Interviewer: The target is a hemerythrin-like domain-containing protein from Methanomicrobiales: MAQNVIDILKQEHEMVLSQLSELSSTGTSNREQKYTTMKENLIPHMIGEEQAVYPKLMDSGMKEMALESIEEHNAVKTLLSQLDSASTSEEDVWVAKITVIQENVQHHISEEEEHIFPEMQQKMSSSDLSSLGSSYEEAKKSAMPMAAR

The starting binder is a nanobody: QVQLVESGGGLVQPGGSLRLSCAASGFNPSLYNIIWMGWFRQAPGQGLEAVAAIIDGGPFIYYADSVKGRFTISRDNSKNTLYLQMNSLRAEDTAVYYCAARGASYSDPGNTKEYWGQGTLVTVSS

Predicted complex (target, then binder):
Amino acid sequence: MAQNVIDILKQEHEMVLSQLSELSSTGTSNREQKYTTMKENLIPHMIGEEQAVYPKLMDSGMKEMALESIEEHNAVKTLLSQLDSASTSEEDVWVAKITVIQENVQHHISEEEEHIFPEMQQKMSSSDLSSLGSSYEEAKKSAMPMAAR
Amino acid sequence: QVQLVESGGGLVQPGGSLRLSCAASGFNPSLYNIIWMGWFRQAPGQGLEAVAAIIDGGPFIYYADSVKGRFTISRDNSKNTLYLQMNSLRAEDTAVYYCAARGASYSDPGNTKEYWGQGTLVTVSS
């Protein structure tokens, strides 16, 4: 039986928040490499949710929650795009930007874990949540063109 | 049904520029989500290399280290066309360049498919 999508997402939330905490700390070595690794986890996570999870929420009476989550993802994507254009030689500005990204990601994760996931558990069967887990993993896997060459 | 057609390849001297185009057809955006769209290349005797890609429709853009600062990927949504502007070309950029995309139906989002063009040859030579 495939792993429950909620369990998968919670594990990935913990991983990404840990990566962001490290990136926002002073004295972090190899910051550019660590930022790239964090994006390799965060970007497929967001795409997988948008492709597999949020459409199911809309079909299950959670449309407003799904639409808000998509907009929170768009805000994070905008901040990531801005950070990608920023100079790493301006370390104080760079760290300020990643700190704001961390705050936005934390807010989004809190909304999902405190409001969306409990509603999913009430409205979806264990079989539905396992099927979503499988669909989510496939969507993540296909999200990055470089990974499969 | 889904088709990607490249154009713009040719012979150019080192330091020169070319602009590749990829016309995409057969995608219905109400039914299909395009996860990424990008350019790949294969030099003679080498494997396939991802050159540049637009991921998730826009703010996430990938470039290979070997082309950063010289190549620019862009998309014209009104024409459903992907571009690769290649400046400061070098002999090592000589390759067949392929346009490719990955997408899935909204009704079966875990079942992704890749679509590939036929390729266009870029030769950088004195």

Where is the site?

Designer: It spans target helices carrying I43, I47, Q51, K77 and S142, and a loop including P145, M146 and R149. Numbering runs sequentially along each chain, without an antibody scheme. All structures and binding effects here are computed, not measured.

Interviewer: What is the expected effect of I55L+R102M+P109D?

Designer: It is expected to diminish binding. It reshapes a hydrophobic CDR2 side chain, while CDR3 loses a positive charge and trades proline for an acid. Neither this variant nor the start has a reliable placement on the target, so contacts cannot explain the drop.

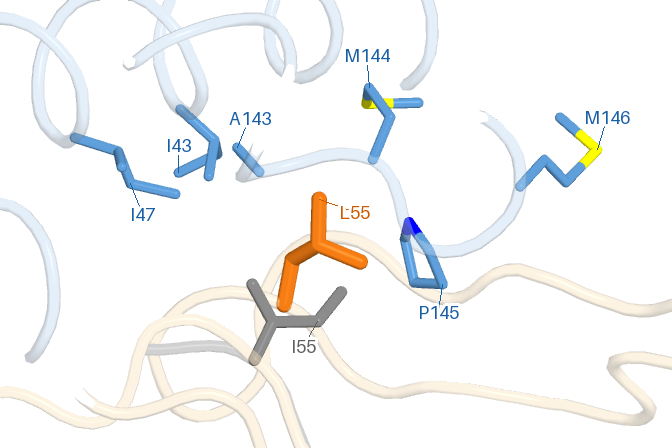
Binder change I55L, old side chain gray and new orange, with target I47, M144 and P145 in blue. Dashes in these pictures mark polar contacts in a single prediction; the description keeps to bonds found in a majority of the models.

Interviewer: Is I55W tolerated without loss of affinity?

Designer: No, predicted affinity drops, so the start stays. Tryptophan may be too bulky here, though there is no trustworthy pose to check that against.

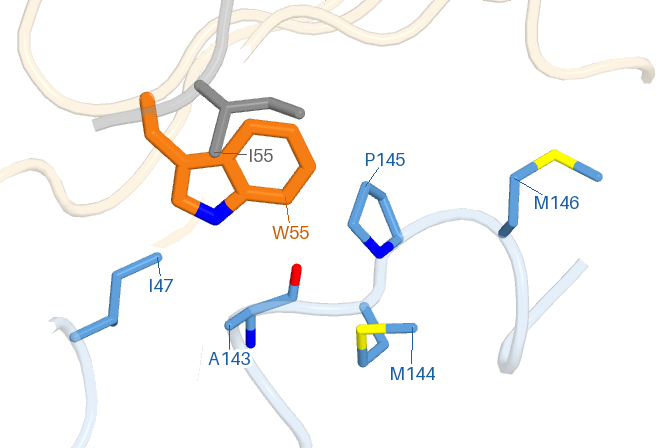
I55W with target I47, M144 and P145.

Interviewer: Does I35L hurt binding?

Designer: No, it is predicted to help, and this becomes the best design so far. The binder now has a credible pose, with this CDR1 leucine against target Q51. Moving the side chain's branch point may improve the fit in this setting.

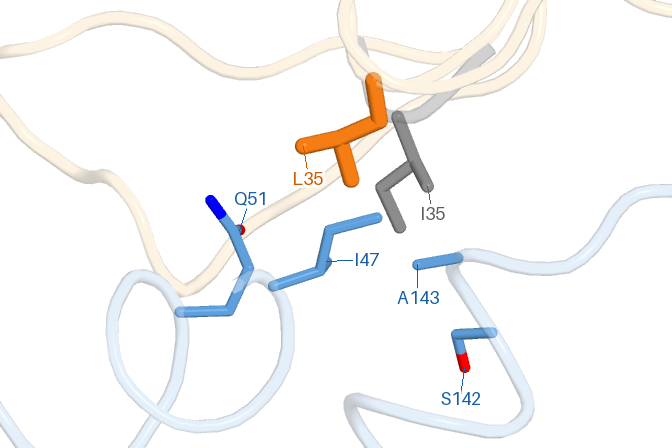
I35L with target I47, Q51, S142 and A143.

Interviewer: What happens to affinity with L35P?

Designer: Predicted affinity falls sharply. Leucine rests on target Q51, whereas the proline variant cannot be placed with confidence. Proline shortens the reach and constrains the backbone, and either could matter.

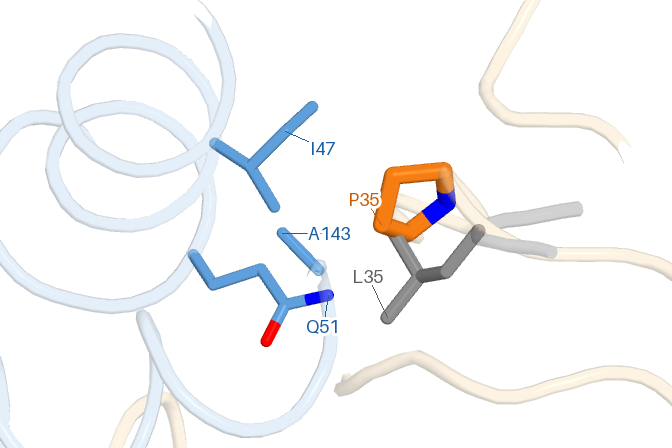
L35P with target I47, Q51 and A143.

Interviewer: What should I expect from F60A?

Designer: Weaker predicted binding. The CDR2 phenylalanine lies against target I43, and with alanine the pose becomes uncertain. A methyl group probably covers too little of that hydrophobic side chain.

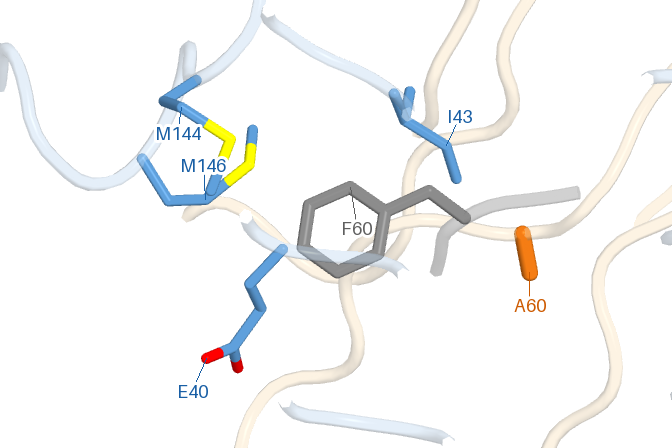
F60A with target E40, I43, M144 and M146.

Interviewer: Is P59S+D108E+G110P tolerated?

Designer: Yes, modelled affinity even improves, and all three carry forward. In CDR2, position 59 shifts from target K77 to I43. Neither CDR3 position has a steady contact beforehand; now binder P110 grazes target Q51, and binder E108 sits near target D59, a like charge. The serine may fit better, but this round isolates no single change.

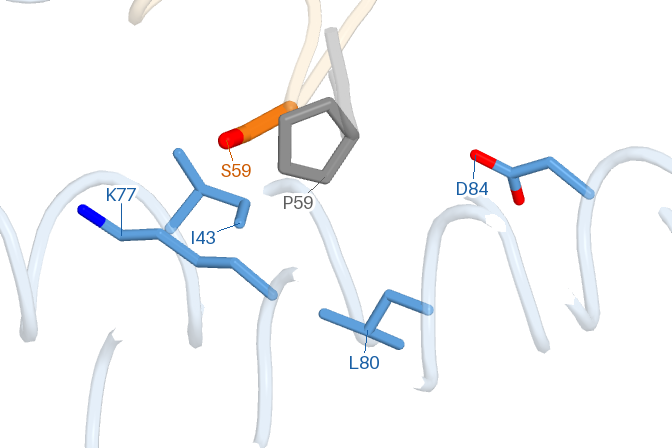
P59S with target I43, K77, L80 and D84.

Interviewer: Before I order R102Y, does it hurt?

Designer: Yes, predicted binding suffers badly. The CDR3 arginine lies against target S142 and hydrogen-bonds to it, while tyrosine leaves no dependable pose. A rigid ring may be unable to follow arginine's long, flexible path.

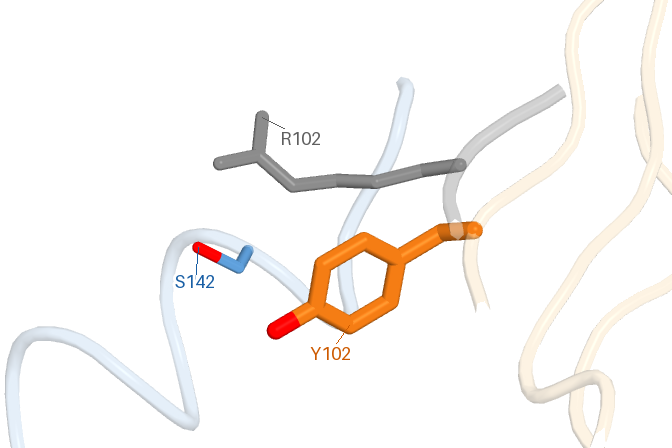
R102Y with target S142.

Interviewer: How does affinity respond to Y62N?

Designer: It falls in the prediction. Both residues at this CDR2 position touch target M146, but the binder's framework F40 loses contact with target P145. Small, polar asparagine is plausibly a poorer partner for methionine.

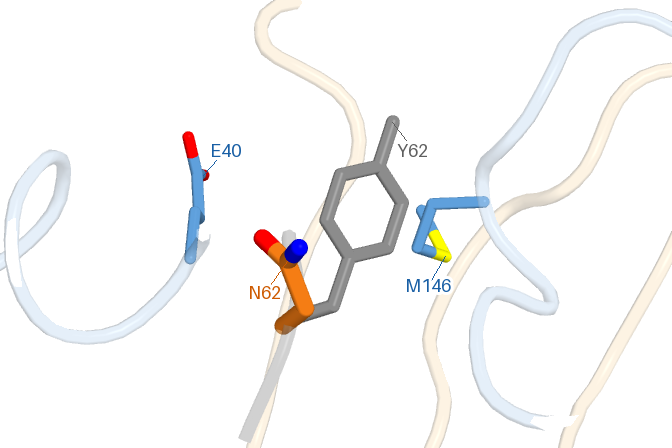
Y62N with target E40 and M146.

Interviewer: What is the expected effect of S59D?

Designer: Binding should weaken, according to the model. Serine sits against target I43, while aspartate contacts target K77 without forming a salt bridge. A charged group may be unwelcome beside the hydrophobic isoleucine.

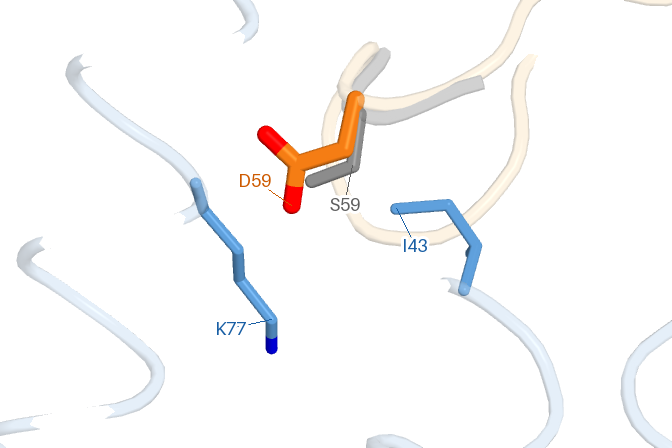
S59D with target I43 and K77.

Interviewer: Can the binder take P110L without losing affinity?

Designer: Yes, and predicted affinity rises, making this the best design so far. Where proline only brushes target Q51, leucine settles against Q51 and A52. Binder P109 gains packing and a backbone hydrogen bond with target Q51, and binder E108 is no longer close to target D59. Leucine's reach and freer backbone probably seat CDR3 better.

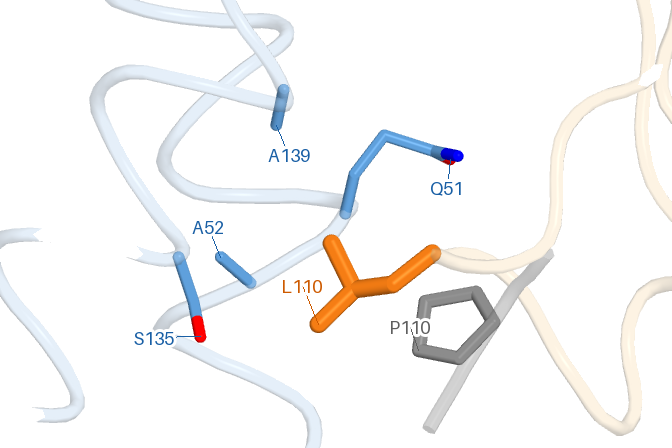
P110L with target Q51, A52 and S135, the old binder laid onto the new pose.

Interviewer: Does R102N+L110F+E114F hurt binding?

Designer: Yes, the predicted loss is large. These CDR3 changes replace the arginine on target S142, the leucine on target Q51 and A52, and the glutamate forming a salt bridge with target R149. No reliable pose remains, and the blame cannot be divided.

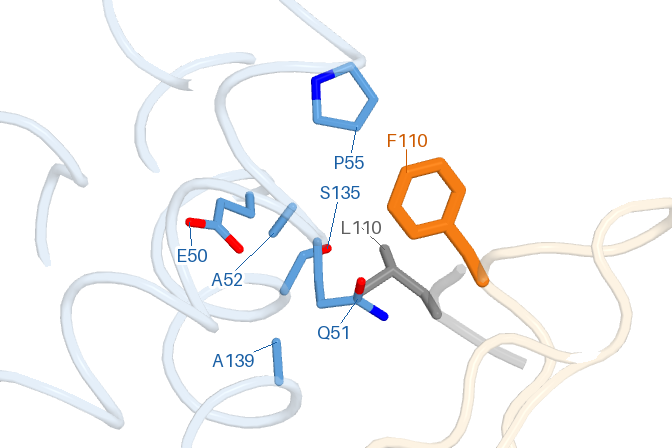
L110F with target Q51, A52 and S135, the variant laid onto the earlier design's pose.

Interviewer: What happens with I55F?

Designer: Computed affinity falls steeply. Isoleucine nestles against target P145, and phenylalanine leaves the placement unresolved. Together with the tryptophan result, that suggests too little room for an aromatic ring.

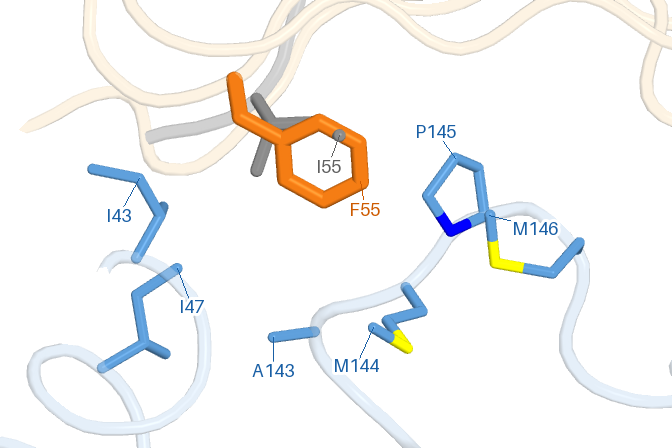
I55F with target I47, M144 and P145.

Interviewer: And the expected effect of S59V+F60Q+Y62I?

Designer: Essentially none on predicted binding, so the best design so far stays. Valine keeps target I43, adding contact with K77 and a backbone hydrogen bond to K39. Phenylalanine spans target T36, K39, E40 and I43; glutamine packs only against I43 but hydrogen-bonds to the K39 backbone. Isoleucine, like tyrosine, meets target M146. The new bonds may offset the lost packing.

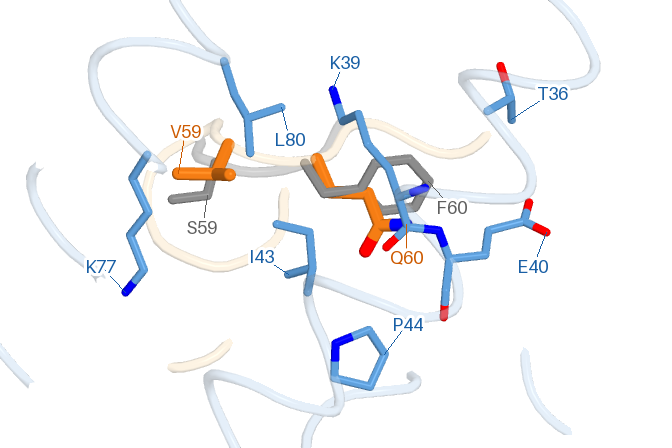
F60Q and S59V with target T36, K39, E40, I43 and K77.

Interviewer: Is L35I+L110H+E114R tolerated?

Designer: No, predicted affinity is much lower. Position 35 keeps target Q51 and trades S142 for A143. Histidine keeps target A52 but loses Q51, as does binder P109. Arginine touches target R149 and bonds to its backbone, but the salt bridge goes, along with binder F40's contact there. Binder I55 and F60 gain target M144, apparently too little compensation. The charge reversal and looser CDR3 packing are both plausible causes.

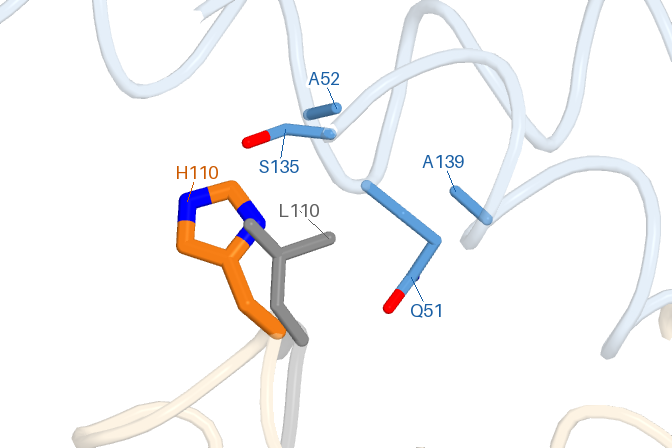
L110H with target Q51, A52, S135 and A139.

Interviewer: Would N33R+L35I+N111D hurt?

Designer: No, it is predicted to help, and all three are kept. In CDR1, arginine preserves asparagine's hydrogen bond to target Q51, adds packing against E50 and Q51, and forms a salt bridge with E50, though it nears the target's positive K77. Position 35 moves from target Q51 and S142 to I47 and A143. Position 111 in CDR3 has no steady contact either way. Binder S59 gains a backbone hydrogen bond to target K39, while binder L110 loses target Q51. The salt bridge is an attractive explanation, but no variant isolates it.

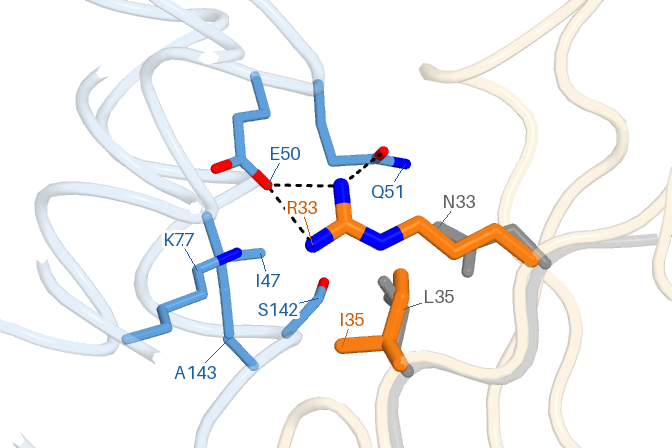
N33R and L35I with target I47, E50, Q51, K77 and A143.

Interviewer: What does S59D+R102N+L110S do to affinity?

Designer: Modelled affinity drops a long way. Aspartate again meets target K77, giving up serine's contacts with K39 and I43. Asparagine scarcely reaches target S142, where arginine packs. Serine at 110 only skims target Q51, whereas leucine lies against A52 and S135. Binder T112 picks up target S142, but the shorter CDR3 side chains probably leave gaps.

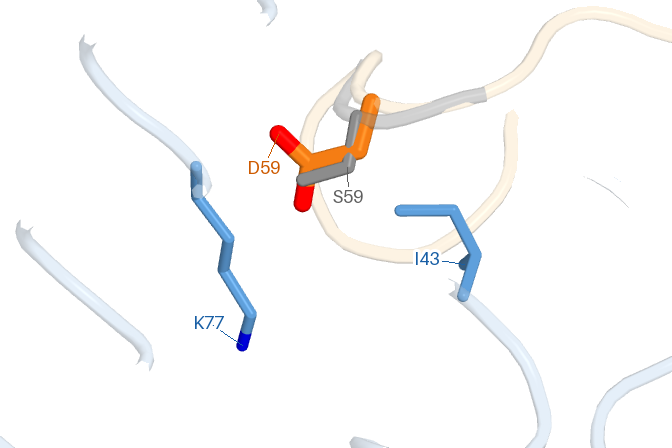
S59D with target I43 and K77.

Interviewer: What should I expect from L110P?

Designer: Much weaker predicted binding. Leucine's contacts with target A52 and S135 vanish, and proline makes no steady replacement. Binder R33 also loses target Q51, and binder S59 its bond to target K39, so leucine seems to support the interface beyond its own loop.

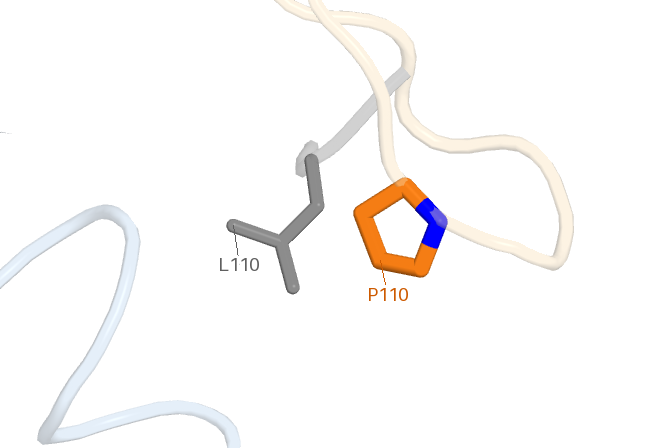
L110P, the old binder laid onto the new pose, with no target residue drawn.

Interviewer: Which design is best overall?

Designer: The one carrying N33R+P59S+D108E+G110L+N111D, with position 35 back at isoleucine. It is predicted to bind far better than the start and has a confident interface: QVQLVESGGGLVQPGGSLRLSCAASGFNPSLYRIIWMGWFRQAPGQGLEAVAAIIDGGSFIYYADSVKGRFTISRDNSKNTLYLQMNSLRAEDTAVYYCAARGASYSEPLDTKEYWGQGTLVTVSS

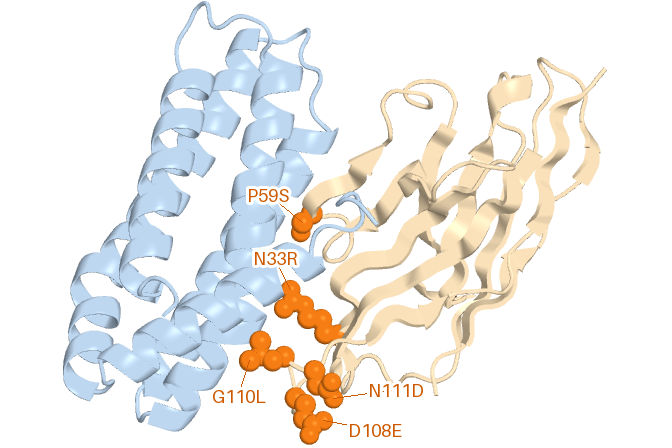
The final complex, target pale blue and binder pale orange, with side chains that differ from the start as orange spheres.

Interviewer: What does this target want from a binder?

Designer: The predictions favor close packing supported by polar contacts. Single changes argue for leucine at 110 against target A52 and S135, isoleucine at 55 against target P145, and arginine at 102 against target S142. Binder F60 and Y62 cover target I43 and M146, though glutamine and isoleucine serve about as well alongside valine at 59. Position 35 takes leucine or isoleucine, apparently depending on its neighbors.

The favored interface also has salt bridges from binder R33, D56 and E114 to target E50, K77 and R149 respectively, with binder W36 and F40 on target P145 and binder P109 on target Q51, although none of these is tested alone.

The predictions discourage aromatic rings at 55, tyrosine at 102, proline at 35 or 110, aspartate at 59, and shrinking 60 to alanine or 62 to asparagine.